How do you get a small protein to settle on a surface where greasy and aromatic side chains sit among charges, many of them on loops? Covering the nonpolar parts releases water, but any polar group buried along the way needs a new partner. That is the problem posed by our target, a DUF1569 domain-containing protein from Flavobacteriaceae.

Here is the target sequence: MPRDILAKLKEDTPAAWGMMTPQHMLEHLEMSYRIAAGQIQDFEIVTPLEYIEKVRETLWNYQPMPKNYGFPLLPKDKLADLKHENLDTAKKQLLEARKAYLQFFRENPNATTKNAVFGEPSKFEWELLERKHINHHFEQFGLW

And here is our starting design, an 81-residue minibinder: MDQEEKESKVFKALKFVMKRVMKAIDADEDDEEKKEKEKKKLKEQIKKIFDYIKKNLNGDDPQVFSLIEFQSYLLYMLDNN

Modelled complex:
């Protein structure tokens, strides 16, 4: 994730779909990376055990994430409260979260962490997912 | 009803819907019209659950975040199977 692309994102950059602001999108991506790094794991896997392997196969077969499918289309007045002071702080925290994610799997290449849908994806499966996630939201805000 | 209890009910509903989605995808059903009706019902159930989430739960809770991402996956599987 290049810093130059994040530099293009301004507080008033419009989303091409959905109701997220730029900072909501960055904080959403930050949470995904912190889950992947094992920093947030107090949730349950919703996919029944007998389907986990089949569900994980879709990480390998599908192209981009569908538009407007995934993150809930909250009305603007129901968006999650922003946690960071401003957009620049959210950019720094996203980069720190991605760094922590990369470092976690560098130090623990055979580890797994939980994802509510995919169970316990491997390092490579997390990379497939996070690439789809980044591409989806960067396209959403015209960053690519 | 507190936040944890609401989350538990949503979690149970999503597991139930997931089982139905996976059964529909794996089903050896020859009747294409019957399959399409079942898919439509499942999409409606998924959307109702996520409308409830949008109105009643905090979107930055880790469990709710995971449930929300789950919706996109379920809808995508139904559309492509």
């Amino acid at each position: 994730m290049p810093r130059d692309i994040l530099a293009k994102l301004k507080e008033d950059t419009p989303a091409a779909w959905g109701m997220m602001t730029p900072q909501h999108m960055l904080e959403h991506l930050e949470m995904s990376y912190r889950i992947a790094a094992g920093q947030i794991q107090d949730f349950e896997i919703v996919t029944p055990l007998e389907y986990i392997e089949k569900v994980r196969e879709t990480l390998w077969n599908y192209q981009p994430m569908p538009k407007n499918y995934g993150f809930p289309l909250l009305p603007k007045d129901k968006l999650a409260d922003l946690k960071h002071e401003n957009l620049d702080t959210a950019k720094k925290q996203l980069l720190e979260a991605r760094k922590a994610y990369l470092q976690f799997f560098r130090e623990n290449p055979n580890a797994t962490t939980k994802n509510a849908v995919f169970g316990e994806p491997s390092k490579f499966e997390w990379e497939l997912l996070e690439r789809k996630h980044i591409n989806h939201h960067f396209e959403q805000f015209g960053l690519w | 009803m507190d936040q944890e209890e609401k989350e538990s009910k949503v979690f149970k509903a999503l597991k139930f819907v997931m089982k139905r989605v996976m059964k529909a995808i794996d089903a050896d059903e020859d009747d294409e019209e019957k399959k399409e009706k079942e898919k439509k019902k499942l999409k409606e159930q998924i959307k109702k659950i996520f409308d409830y989430i949008k109105k009643n739960l905090n979107g930055d809770d880790p469990q709710v975040f995971s449930l929300i991402e789950f919706q996109s996956y379920l809808l995508y599987m139904l559309d492509n199977n």

Every structure and outcome here is a prediction, with no measured affinity behind it. Edits always belong to the binder, and each variant is built on, and compared with, the best design so far, the current lead.

We begin with M18F in helix 1 and G59Q in a loop. The start has no reliable pose, so we cannot say what either old residue touches. The variant is predicted to outperform the start and becomes the current lead. F18 lies against target T47, P48, Y51 and V55, while Q59 only grazes target L74 and A80. A rigid ring plausibly suits that largely nonpolar patch, though the edits are not tested apart.

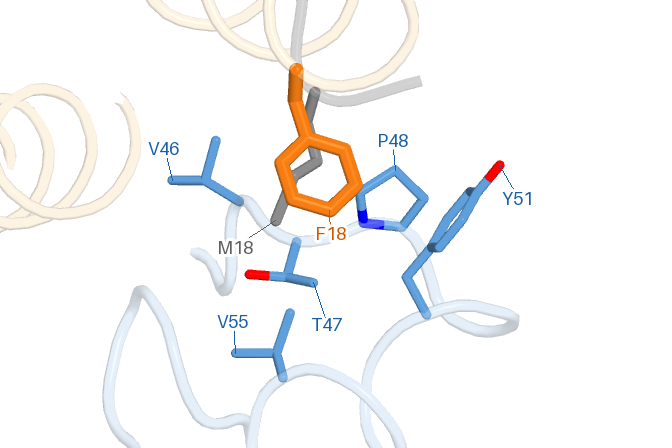
M18F beside target V46, T47, P48, Y51 and V55, with the old side chain gray, the new one orange and the target's residues blue. Only one of the repeated predictions is pictured each time, with dashes for its possible hydrogen bonds; the text counts only contacts that most of the models share.

Next comes N80H in helix 3, where the asparagine rests on target Q63. By the model's reckoning, this is a weaker binder, and we keep N80. Histidine retains that contact and adds target P66, but binder Y76 leaves target T58 and binder F50 leaves target G70. Those losses may outweigh the gain.

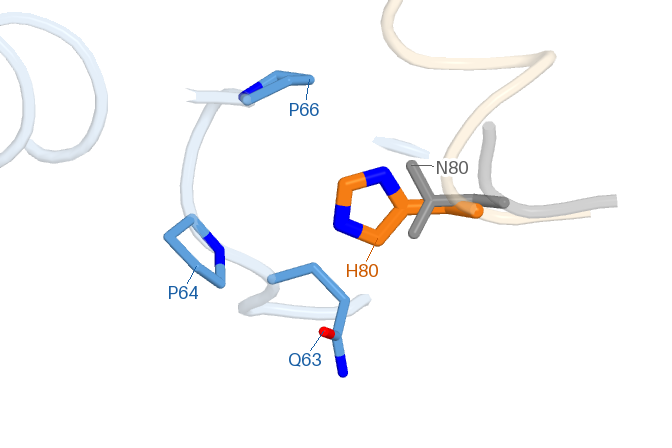
N80H with target Q63, P64 and P66.

Now take F11Y, Q63N and F70H. Binder F11 covers target E44, I45 and V46; binder Q63 touches target F43 and hydrogen-bonds to the E44 backbone; binder F70 meets target V46, T47 and V117. With these edits, the predicted hold loosens, so we drop them. No dependable pose remains. More polar rings may suit the valines poorly, and asparagine may fall short of the backbone.

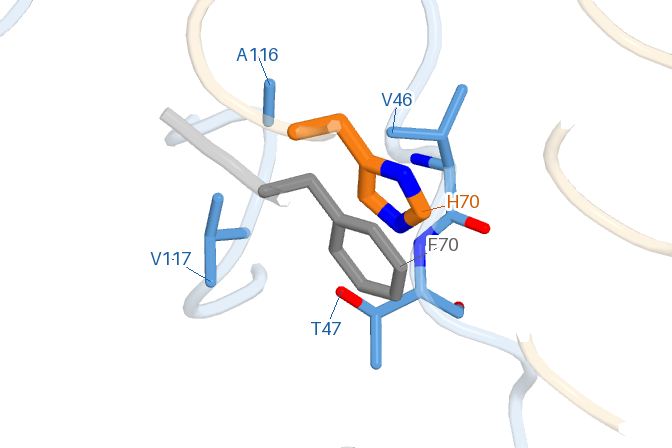
F70H with target V46, T47, A116 and V117.

L75F changes a helix 3 leucine that has no steady contact with the target. The variant outperforms the current lead in the prediction and replaces it. F75 reaches target Y69, suggesting that the longer aromatic side chain spans a gap the leucine leaves open.

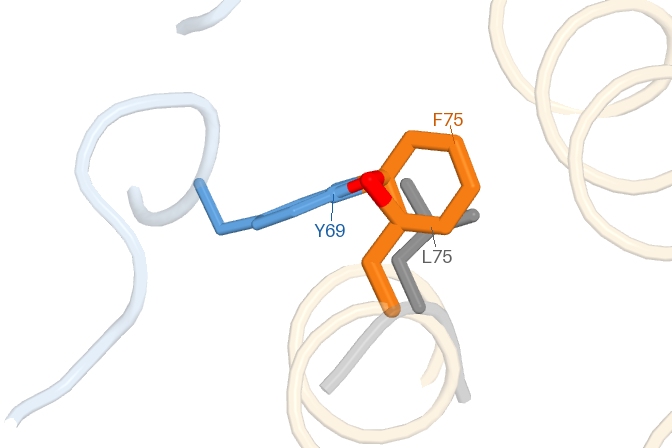
L75F with target Y69.

We turn to K15R and K54Q. Binder K15 touches target V46, and binder K54, in helix 2, lies on target L74 and P75. The model reckons this a stronger binder, and both edits stay. R15 hydrogen-bonds to the target's V46 backbone and meets P48, while Q54 shifts to target K78. Arginine is well suited to exposed backbone carbonyls, and glutamine removes a positive charge near a lysine; either could help.

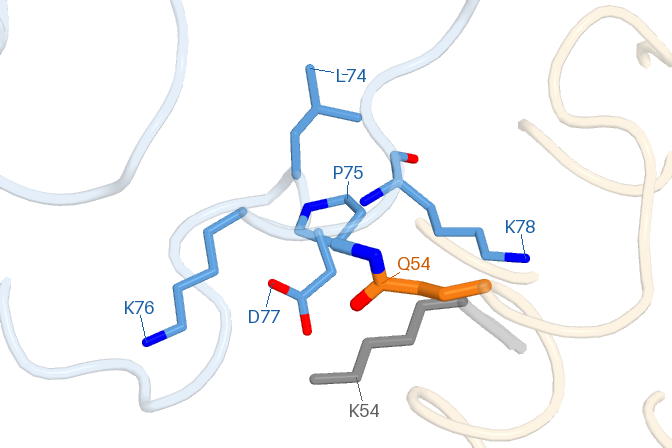
K54Q with target L74, P75, K76, D77 and K78.

Consider F11L, P62L and S66A. Binder F11 still covers target E44 through V46, binder P62 touches target I40 and D42, and binder S66 touches target F43. Given these edits, the hold is expected to tighten, and we carry them forward. L11 keeps only target V46, but L62 joins A66 on target F43, and binder K19 gains a salt bridge to target E50. Nonpolar neighbors probably suit that phenylalanine, and alanine also favors a helix.

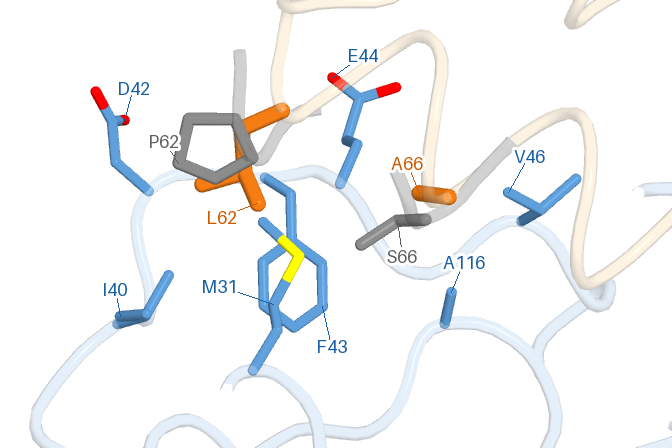
P62L and S66A with target M31, I40, D42, F43, E44, V46 and A116.

The next variant pairs R15Y with Y73V. Binder R15 now bonds to the backbone of target I45 and V46 and touches P48. Binder Y73, in helix 3, sits against target V55, V117 and F118 and hydrogen-bonds to T58. The pair is predicted to underperform the current lead and is set aside. Y15 keeps the bond to target V46 but loses I45, and V73 holds only target V117 and F118. Both losses could matter.

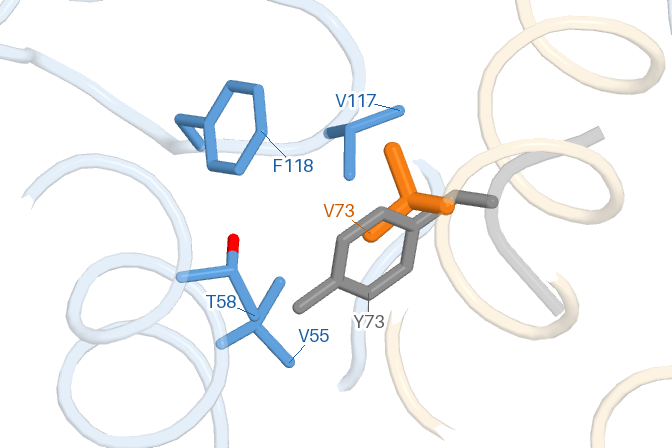
Y73V with target V55, T58, V117 and F118.

What about D60L, Y73W and D79G? Binder D60 touches target A80 and bonds to the D81 backbone despite their like charges, Y73 has the contacts we just saw, and D79 brushes target Y69. The model makes this a far weaker binder, so the current lead stands. L60 and G79 find no steady partner, and W73 loses target V55 and T58. Bulk apparently does not substitute for tyrosine's shape and hydroxyl, although all three edits share the suspicion.

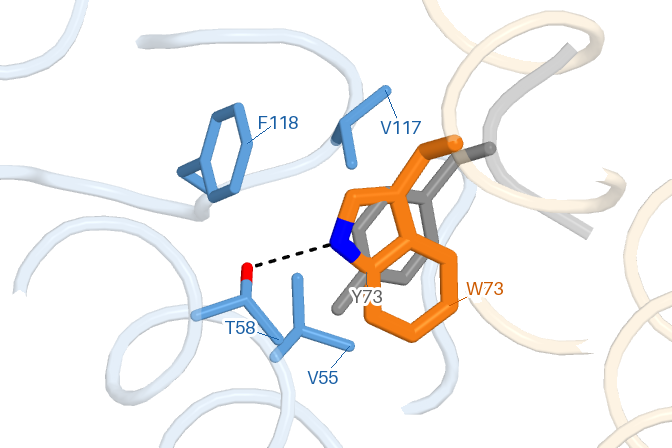
Y73W with target V55, T58, V117 and F118.

M22I alters a helix 1 methionine lying on target Y51 and K54. The predicted hold stays about the same, and we retain methionine. Isoleucine covers the same residues, so either moderate hydrophobe seems adequate. Binder K19 loses its salt bridge to target E50 with no evident net cost.

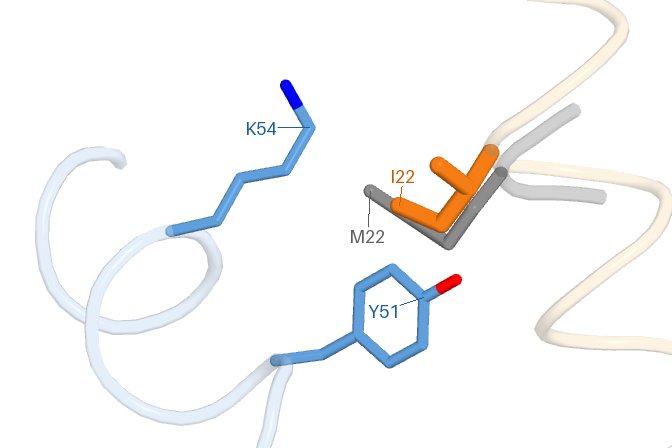
M22I with target Y51 and K54.

R15L and Y73I revisit the arginine on the target's I45 and V46 backbone and the tyrosine bonded to target T58. The variant is computed to underperform the current lead, and we leave it. L15 keeps just target P48, while I73 keeps V117 and F118. Neither side chain can hydrogen-bond, which likely contributes.

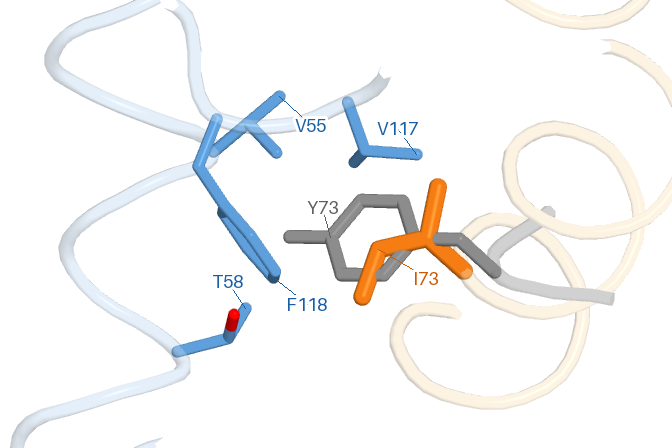
Y73I with target V55, T58, V117 and F118.

Now we combine A66Y, L67R and Y73T. Binder A66 touches target F43, L67 skims target V46, and Y73 spans its usual patch. By the model's estimate, binding is far weaker, and nothing is kept. The pose shifts: Y66 adds target A116, R67 meets target L74, and T73 retains only target V117. Larger side chains may displace the helix just as its tyrosine anchor disappears.

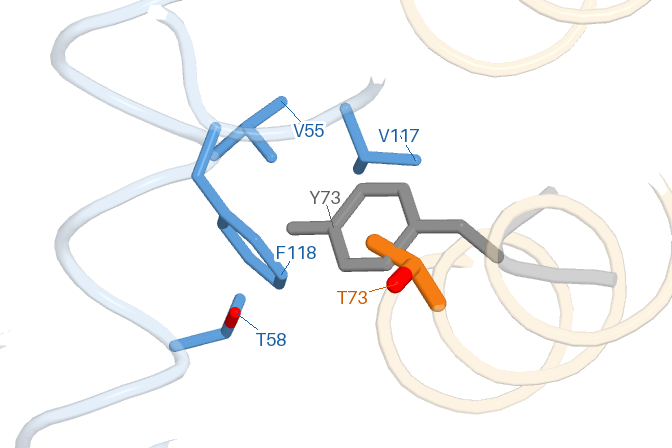
Y73T with target V55, T58, V117 and F118.

M22I returns alongside S72G and Y76W. Binder M22 lies on target Y51 and K54, S72 grazes target Y69 through F71, and Y76 bonds to target N61 and touches P66. Together they loosen the predicted hold, and we discard them. I22 keeps its partners and G72 still makes little contact, while W76 spreads over target T58, M65, P66, Y69 and K132. The contacts do not explain the decline. Since M22I alone is neutral, suspicion falls on the other edits; glycine can destabilize a helix.

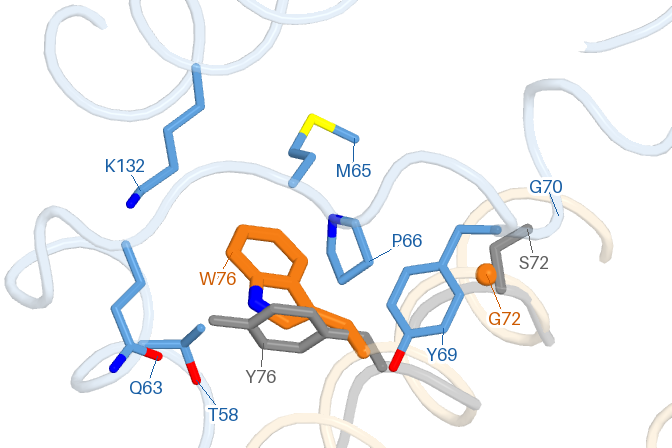
Y76W and S72G with target T58, Q63, M65, P66, Y69, G70 and K132.

Take F18L, K19Y and F75L. Binder F18 covers target T47, P48, Y51 and V55, K19 touches target P48 and pairs with E50, and F75 rests on target Y69. The variant falls far below the current lead in the prediction and goes no further. L18 holds only target P48 and Y51, Y19 hardly reaches target Y51, and L75 loses target Y69. Giving up aromatic packing at both sites probably hurts, perhaps compounded by the lost charge.

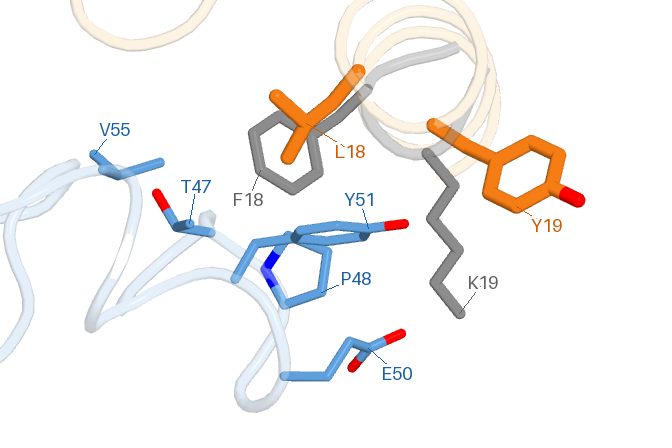
F18L and K19Y with target T47, P48, E50, Y51 and V55.

Then come M22W, at the methionine on target Y51 and K54, and E69D, at a glutamate on target F71. The model judges this a much weaker binder, so both are dropped. W22 adds target V55, but D69 only skims target H28 and V117, and binder F65 loses target F71. The indole may be too bulky, or the shorter acid may unsettle helix 3.

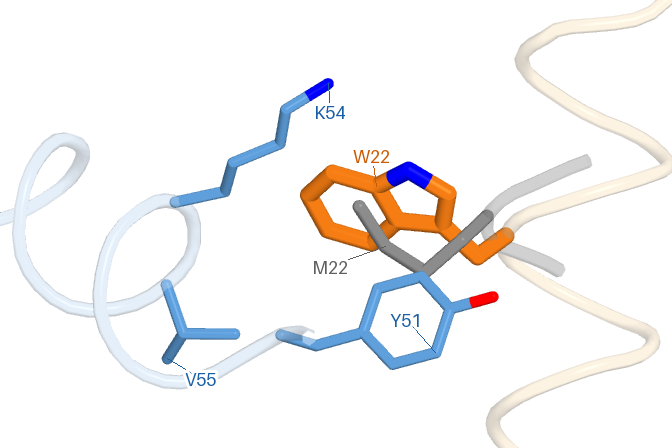
M22W with target Y51, K54 and V55.

Next are Q63M and N80S. Binder Q63 touches target E44 and bonds to its backbone, and binder N80 rests on the target's own Q63. With both edits, the hold is expected to loosen, and the current lead remains. M63 still touches target E44 but cannot supply the hydrogen bond, and S80 loses steady contact. Either loss could explain the result.

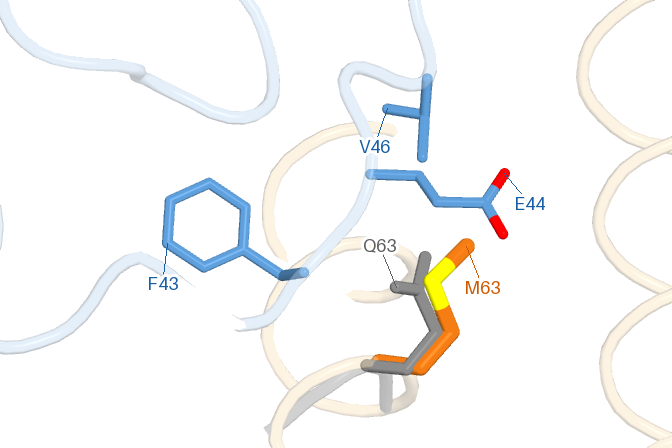
Q63M with target F43, E44 and V46.

Here are F50L, F65H and Y73P. Binder F50 covers target G70, L73 and L74, F65 covers target H28, M31, I35 and F71, and Y73 still bridges target T58 and its nonpolar neighbors. The variant is predicted to underperform the current lead by a wide margin, and we pass it over. L50 just brushes target G70, H65 keeps only target M31, and P73 only target V117. Much nonpolar packing vanishes, and proline probably strains the helix too.

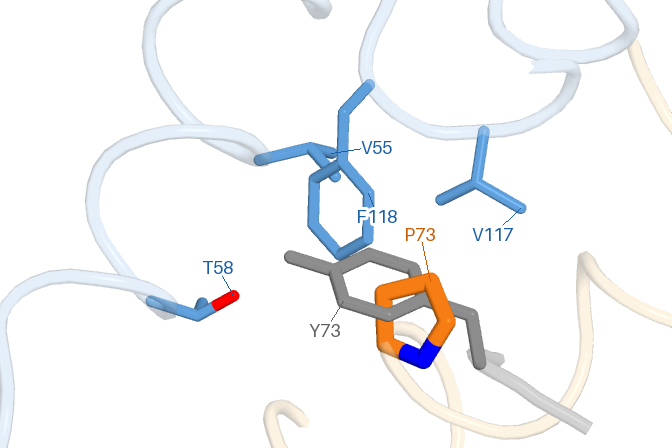
Y73P with target V55, T58, V117 and F118.

Now consider D26E, D60N and Y76W. Binder D26 forms a salt bridge with target K54, D60 sits close to the like-charged target D81, and Y76 bonds to target N61 and touches P66. By the model's reckoning, this is a stronger binder, and it becomes the current lead. E26 preserves the salt bridge. N60 keeps the backbone bond and adds another hydrogen bond to target D81, plausibly turning repulsion into attraction. W76 settles on target T58, N61 and Y62, a different placement from its earlier one, so its value may depend on its neighbors.

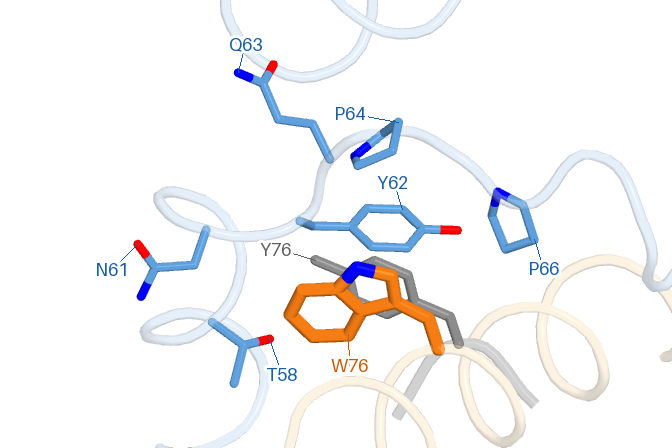
Y76W with target T58, N61, Y62, Q63, P64 and P66.

That variant is the best overall, with a confidently modelled interface and far better predicted binding than the start.

Its sequence is: MDQEEKESKVLKALRFVFKRVMKAIEADEDDEEKKEKEKKKLKEQIKKIFDYIQKNLNQNDLQVFALIEFQSYLFWMLDNN

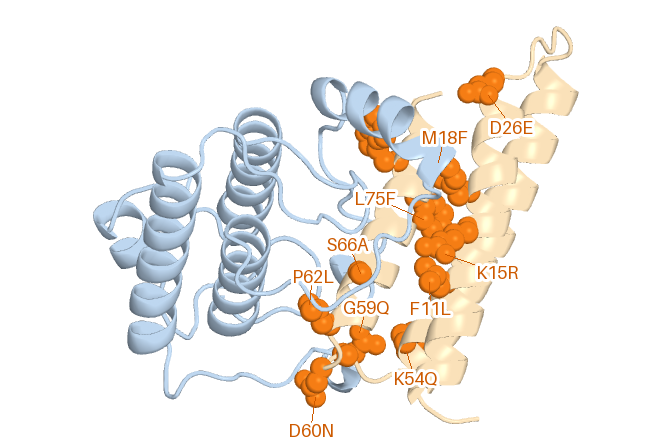
The final complex, with the target pale blue, the binder pale orange and side chains that differ from the start as orange spheres.

So what does this target want? The predictions favor aromatic rings at binder positions 18, 50, 65, 70 and 75, covering the target's nonpolar patches, and tyrosine at 73, which both packs and bonds to target T58. They favor hydrogen-bond donors of sufficient reach, R15 and Q63, along the target's backbone from E44 to V46, a neutral amide at 60 facing target D81, and an acid at 26 facing target K54. Leucine at 62 and alanine at 66 suit the region around target F43, position 22 takes methionine or isoleucine, and tryptophan can serve at 76.

Most of these preferences are inferred from grouped edits; the gain from F75 is the one tested alone. With that caution, the predictions argue against shrinking the rings or making them more polar, replacing Y73, removing the backbone bonds, adding bulk at 22 or 66, and putting glycine or proline in the middle of helix 3.